# Nanobody recognition of a Ruegeria DUF2188 protein

This site asks a binder to handle several kinds of chemistry at once. A β-strand offers backbone hydrogen-bonding groups, aromatic and aliphatic side chains lie between that strand and a helical region, and charged residues flank them. The target is a DUF2188 domain-containing protein from Ruegeria, possibly a single domain of it, and the binder is a 120-residue nanobody. All structures and binding outcomes here are computed from models of the complex, not measured.

Target sequence: MSDKCKSELVDGYRFEIEIYRLDNQNKWTLKAVDCKDASYGWDDKFVSDQEALSAAIEILNNEGALGFMGKDTKP

Starting nanobody: QVQLQESGGGSVQAGGSLRLSCVASGSISSLYRMDWYRQAPGKQRELVAGIFSFGLLAYGDFVKGRFTISRDNAKNTVYLQMDSLKPEDTAVYYCAAMESPSPSGEYDYWGHGTQVTVSS

Here is the predicted structure of the unmutated complex.
Amino acid sequence: MSDKCKSELVDGYRFEIEIYRLDNQNKWTLKAVDCKDASYGWDDKFVSDQEALSAAIEILNNEGALGFMGKDTKP
Amino acid sequence: QVQLQESGGGSVQAGGSLRLSCVASGSISSLYRMDWYRQAPGKQRELVAGIFSFGLLAYGDFVKGRFTISRDNAKNTVYLQMDSLKPEDTAVYYCAAMESPSPSGEYDYWGHGTQVTVSS
């Protein structure tokens, strides 16, 4: 299993991005964990780890960190 | 305008299972995301699981593989399958939805909640 972990700041909120590939696979799996430790799993697989990272950053920037996490998780 | 109605709550012993349903009054395929939240007395409301219109799934850290979110667009329903339930899962569970990405993170619709009680 190959994996890469990247920490990214989006709108001041930290996301941990994990990109991994099992030894018997040709494509990369993308996951993310937000600053509240919620986990996010993409259904799509990626041809390269760079494509996976770019996809994560693009969606987070396009939607904004709060829109992605949801605000009403805190009082 | 969309109305959300939860059902499937109840009492169960630890180790048991429950399946929650959230029925929307409109098509859920037009919603950006639908989520389950929970709130126990004296605790903060917290994300349990979420499903985005494009298939992305989200889970709170405490779920640890015990719960599964899914949807049936034909029935305008989102489900939360809860297995291996623990007393600490006791809470009111709420369904929430966003029509479109919200820069503020606010949900447009909330259900009234369904009580889940897990006894030891």

Numbering is sequential along each chain rather than following an antibody scheme. At the start, binder CDR2 pairs with the strand at target Ser39 and Gly41 and rests against Tyr40, Trp42, Ile59 and Phe68. CDR1 meets the helical region at target Glu63, Gly67 and Phe68, while CDR3 runs from target Gly67 to the loop at Gly70 and Lys71. Each variant is made from the best design so far and compared with it.

## The strand and the neighbouring hydrophobic patch

With p.Leu56Pro, the design is predicted to match the best design so far. Leu56 in CDR2 lies against target Tyr40, Gly41, Trp42 and Phe68, whereas proline keeps only Trp42. The contacts do not explain why this loss costs so little, and leucine stays.

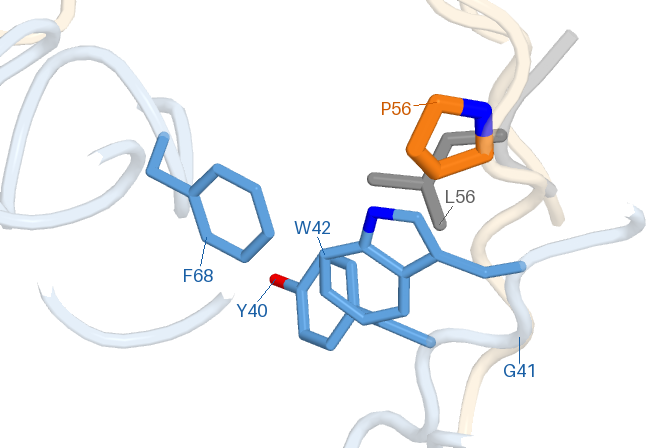
Replacement p.Leu56Pro beside target Tyr40, Gly41, Trp42 and Phe68, with the old side chain gray, the new one orange and target residues blue. Here and below, any dashes link polar atoms that lie close in one sampled model; the text counts only contacts that most of the models share.

The p.Arg33Asn/p.Leu57Tyr variant is probably a far weaker binder. Arg33 in CDR1 hydrogen-bonds to the backbone of target Gly67 and Phe68, and Leu57 in CDR2 pairs with target Gly41 through its main chain. The variant has no reliable modelled placement, so the loss cannot be assigned to either replacement. Both are dropped.

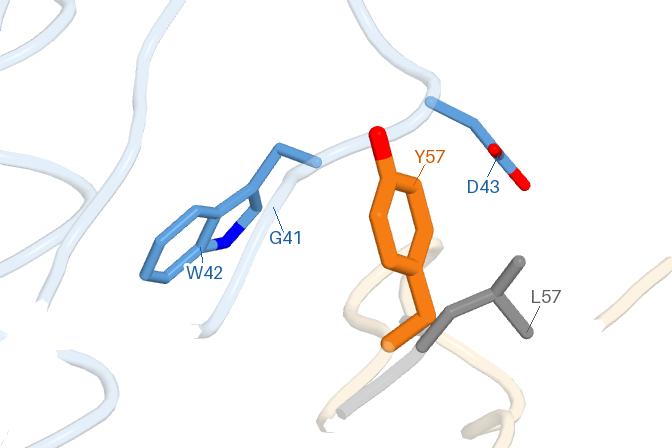
Replacement p.Leu57Tyr near target Gly41, Trp42 and Asp43.

Our model suggests that p.Phe52Leu hinders recognition of the target. Phe52 in CDR2 contacts both target Tyr40 and Phe68, but leucine reaches only Phe68. The broader aromatic ring seems better able to span the pair, so it stays.

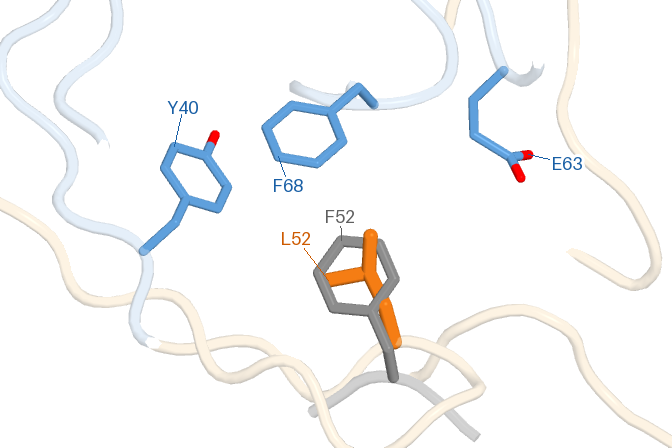
Replacement p.Phe52Leu with target Tyr40, Glu63 and Phe68.

With p.Leu56Ile/p.Pro101Arg, the design is predicted to outperform the best design so far. Ile56 keeps target Tyr40, Trp42 and Phe68 while giving up Gly41. In CDR3, where Pro101 has no consistent contact, arginine hydrogen-bonds to the backbone of target Asn62 and leans on Glu63. Main-chain bonds also appear from binder Gly55 to target Asp43 and from binder Pro103 to target Gly67. Both replacements are carried forward, and their contributions cannot be separated.

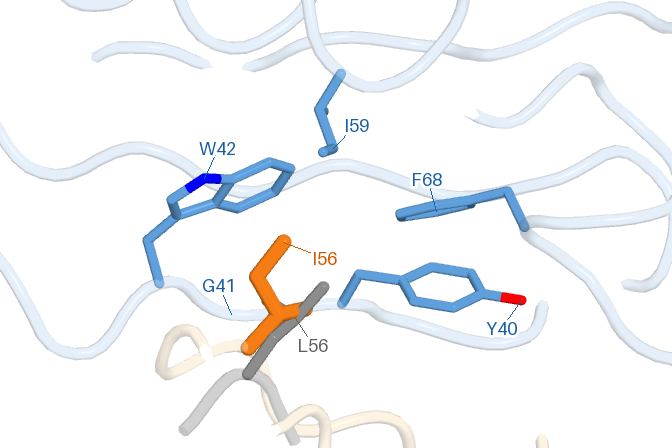
Replacement p.Leu56Ile among target Tyr40, Gly41, Trp42, Ile59 and Phe68.

## Polar contacts along the helix and strand

The p.Ser104Asn variant is probably as good a binder as the best design so far. Either side chain at this CDR3 position only grazes target Leu66 and Lys71. The bond between binder Pro103 and target Gly67 disappears without evident cost, and serine is retained.

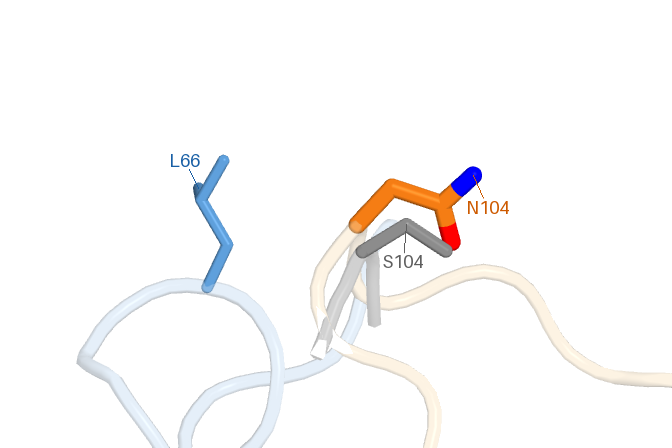
Replacement p.Ser104Asn near target Leu66.

Our model suggests that p.Leu57Gln enhances recognition. The main-chain pairing with target Gly41 persists, and the new amide hydrogen-bonds to target Asp43. A polar side chain may suit this acidic neighbourhood better than leucine, though the added bond need not be the cause. Gln57 is carried forward.

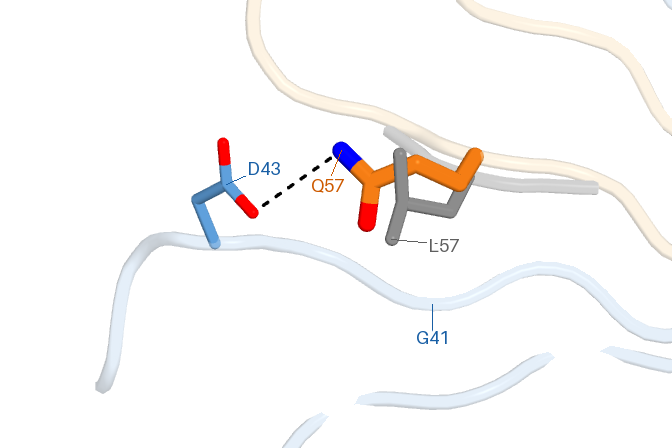
Replacement p.Leu57Gln beside target Gly41 and Asp43.

The replacement p.Tyr32Arg is predicted to outperform the best design so far. Tyr32 in CDR1 rests on target Glu63 and hydrogen-bonds to it, while arginine forms a salt bridge there. Binder Ile56 also gains contact with target Ile59. Charge pairing is the likely benefit, and Arg32 is adopted.

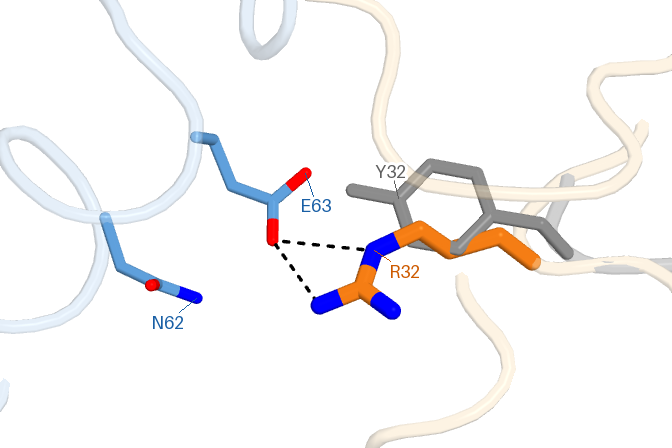
Replacement p.Tyr32Arg with target Asn62 and Glu63.

The p.Arg33Ala variant is probably a much weaker binder. A methyl group cannot supply arginine's hydrogen bonds to the backbone of target Gly67 and Phe68, and the model finds no dependable binding position. Arginine plausibly anchors the complex through carbonyls left exposed near the helix end, and it stays.

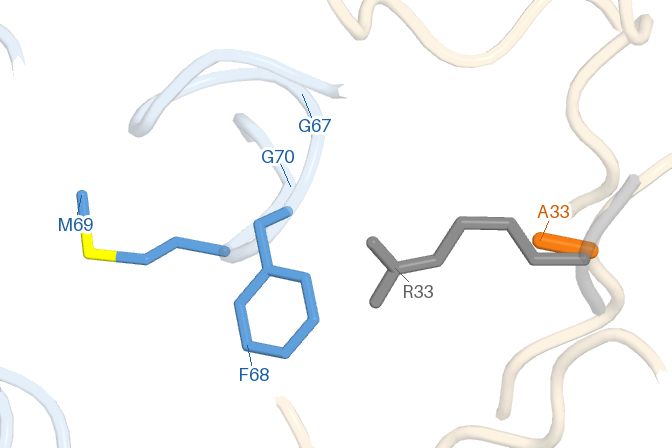
Replacement p.Arg33Ala, laid onto the earlier design's pose, near target Gly67, Phe68, Met69 and Gly70.

Our model suggests that p.Pro103Ser leaves recognition essentially unchanged. Pro103 in CDR3 brushes target Glu63, Leu66 and Gly67, and serine brushes the last two. Neither engages the surface closely, and proline is kept.

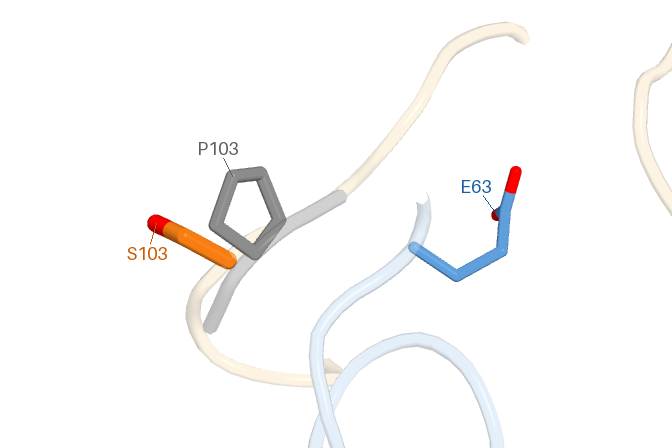
Replacement p.Pro103Ser near target Glu63.

## The hydrophobic patch and its borders

With p.Gly55Leu/p.Tyr107Ser, the design is predicted to fall far below the best design so far. Leu55 in CDR2 keeps the main-chain bond to target Asp43 and adds packing against it, while Ser107 in CDR3 loses tyrosine's contact with target Gly70. Binder Glu106 gains contact with target Lys71, but binder Phe52 parts from target Tyr40. Either a disturbed CDR2 or the missing ring could be responsible, and neither replacement is kept.

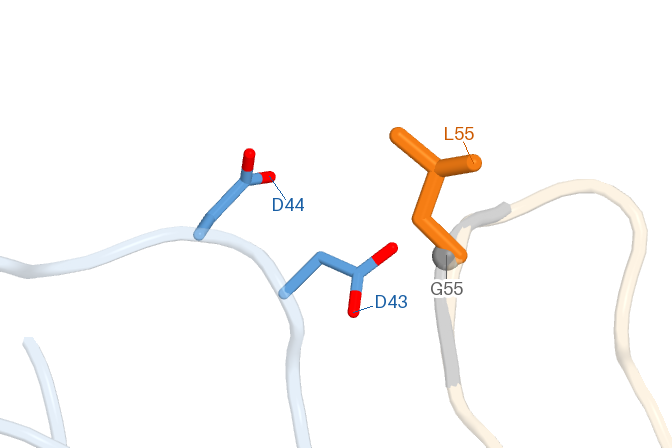
Replacement p.Gly55Leu beside target Asp43 and Asp44.

The p.Phe54Tyr variant is probably an equally good binder. Phe54 in CDR2 now lies against target Ile59 and Glu63. Tyrosine preserves the Ile59 contact and hydrogen-bonds to Glu63, perhaps gaining little because that carboxylate already pairs with binder Arg32. Phenylalanine stays.

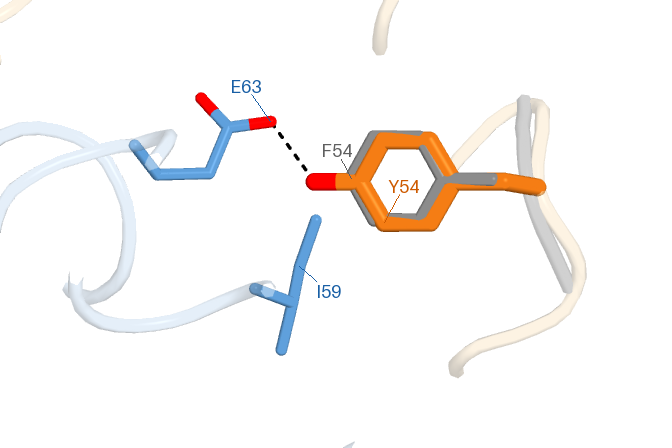
Replacement p.Phe54Tyr with target Ile59 and Glu63.

Our model suggests that p.Arg33Gly severely hinders recognition. The side chain that bonds to the backbone of target Gly67 and Phe68 is gone, and again no trustworthy arrangement emerges. This agrees with the alanine and asparagine-containing variants, so Arg33 remains.

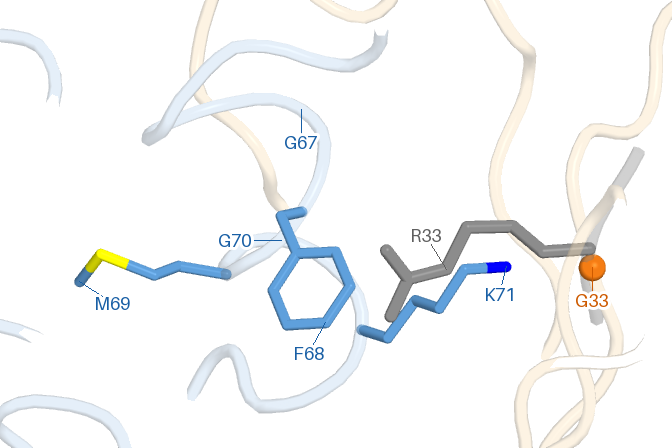
Replacement p.Arg33Gly near target Gly67, Phe68, Met69, Gly70 and Lys71.

The replacement p.Ile56Phe is predicted to underperform the best design so far by a wide margin. The ring keeps target Tyr40, Trp42 and Phe68 but loses Ile59. Binder Phe52 also loses target Tyr40, and framework Arg45 comes close to the similarly charged target Lys74. Since the smaller proline is tolerated in the starting design, excess bulk shifting the binder is a likelier explanation than the lost Ile59 contact alone. Isoleucine stays.

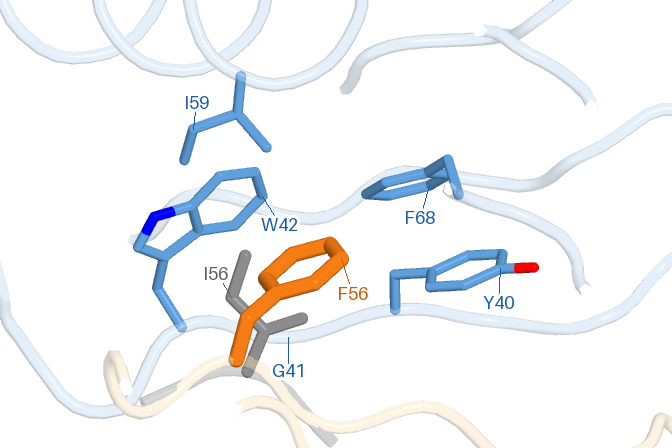
Replacement p.Ile56Phe among target Tyr40, Gly41, Trp42, Ile59 and Phe68.

## The target loop and the strand edge

Made in the present background, the p.Ser104Asn variant is probably again an equally good binder. Both residues make only glancing contact with target Leu66 and Lys71, consistent with a peripheral position. Serine is retained.

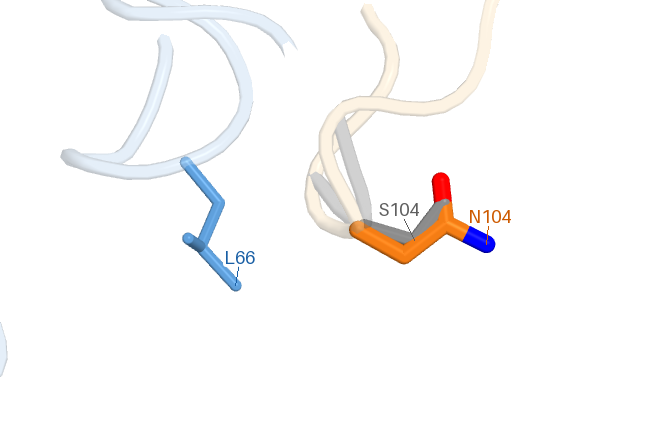
Replacement p.Ser104Asn beside target Leu66.

Our model suggests that p.Gly105Glu greatly hinders recognition. Gly105 in CDR3 forms a main-chain bond with target Lys71, which glutamate exchanges for packing on Leu66 and Gly67. Binder Arg32 gains packing and a backbone hydrogen bond at target Gly67, while binder Arg101 loses its bond to target Asn62. The added side chain apparently rearranges a close backbone fit, so glycine stays.

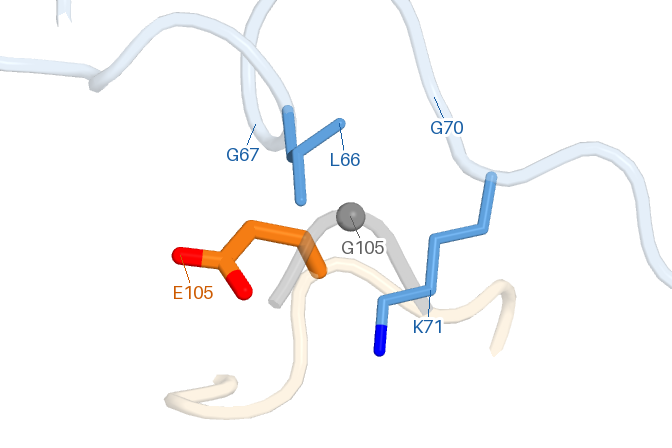
Replacement p.Gly105Glu with target Leu66, Gly67, Gly70 and Lys71.

The replacement p.Gln57Thr is predicted to match the best design so far. Threonine preserves the main-chain pairing with target Gly41 but lacks the hydrogen bond to Asp43. That bond therefore looks dispensable, and polarity in general may explain glutamine's advantage over leucine. Gln57 remains.

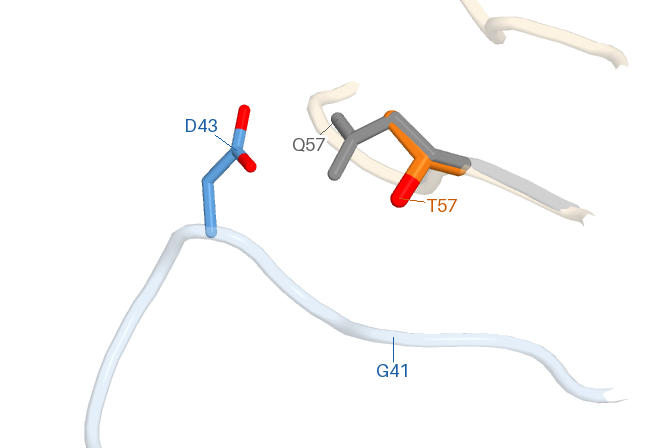
Replacement p.Gln57Thr beside target Gly41 and Asp43.

The p.Tyr107Leu variant is probably the weaker binder. Tyr107 lies on target Gly70, whereas leucine merely skims Lys71. Glycine leaves its backbone accessible to a flat ring, a fit that leucine and serine both seem unable to reproduce. Tyrosine is kept.

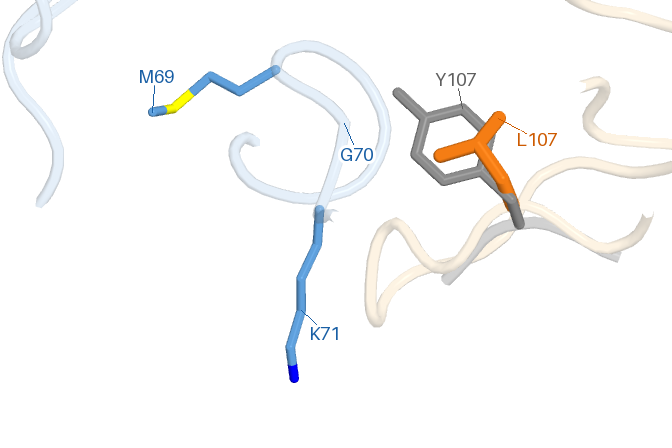
Replacement p.Tyr107Leu near target Met69, Gly70 and Lys71.

Our model suggests that p.Glu106Tyr has little effect on recognition. Glu106 in CDR3 is only marginally in contact with target Lys71 and Thr73, and tyrosine settles against Lys71. Packing on a flexible lysine may be worth little, and glutamate stays.

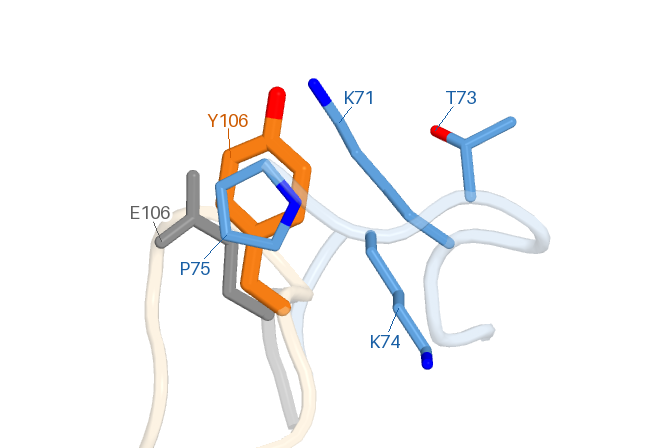
Replacement p.Glu106Tyr with target Lys71, Thr73, Lys74 and Pro75.

The replacement p.Glu106Asp is predicted to match the best design so far. Aspartate turns glutamate's faint contact into a salt bridge with target Lys71. Competition from water may offset a charge pair at the rim, and the replacement is not adopted.

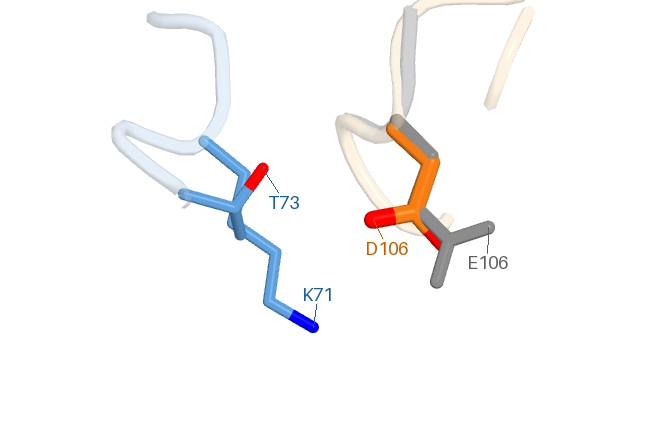
Replacement p.Glu106Asp near target Lys71 and Thr73.

## The assembled interface

The best design overall carries p.Tyr32Arg/p.Leu56Ile/p.Leu57Gln/p.Pro101Arg. It is predicted to bind far better than the starting nanobody, and its interface is modelled with confidence.

Final nanobody: QVQLQESGGGSVQAGGSLRLSCVASGSISSLRRMDWYRQAPGKQRELVAGIFSFGIQAYGDFVKGRFTISRDNAKNTVYLQMDSLKPEDTAVYYCAAMESRSPSGEYDYWGHGTQVTVSS

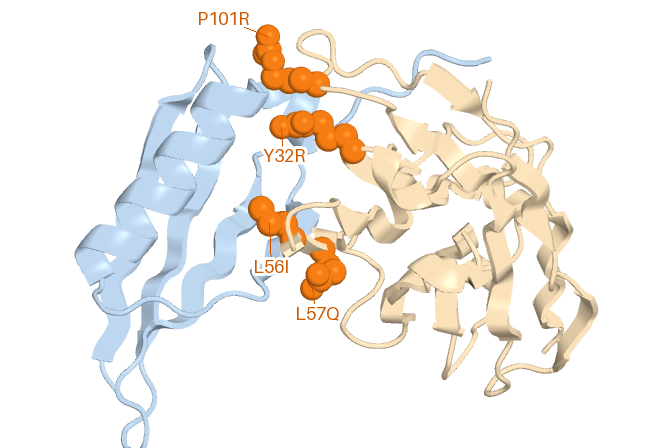
The whole final complex, with the target pale blue, the binder pale orange and side chains that differ from the start shown as orange spheres.

## What the target asks of a binder

Along the helical region, the predictions favor arginines: binder Arg33 at the backbone of target Gly67 and Phe68, and binder Arg32 opposite target Glu63. Binder Arg101 also reaches this surface, although its predicted benefit is seen only together with Ile56.

Along the strand, they favor CDR2 main-chain pairing with target Ser39, Gly41 and Asp43, with a polar side chain such as glutamine or threonine at binder position 57. The adjacent patch of target Tyr40, Trp42, Ile59 and Phe68 suits an aromatic residue at binder position 52, a modest aliphatic one at 56, and either phenylalanine or tyrosine at 54. At the target loop, the preferred binder residues are glycine at 105 and a flat ring at 107.

The predictions argue against shortening binder Arg33, putting an aromatic ring at 56, crowding position 105, or removing the rings at 52 and 107. Binder Gly55 is prudent to keep, though it is never tested alone. Binder positions 103, 104 and 106 tolerate the replacements tried, and even a new salt bridge to target Lys71 brings no predicted gain.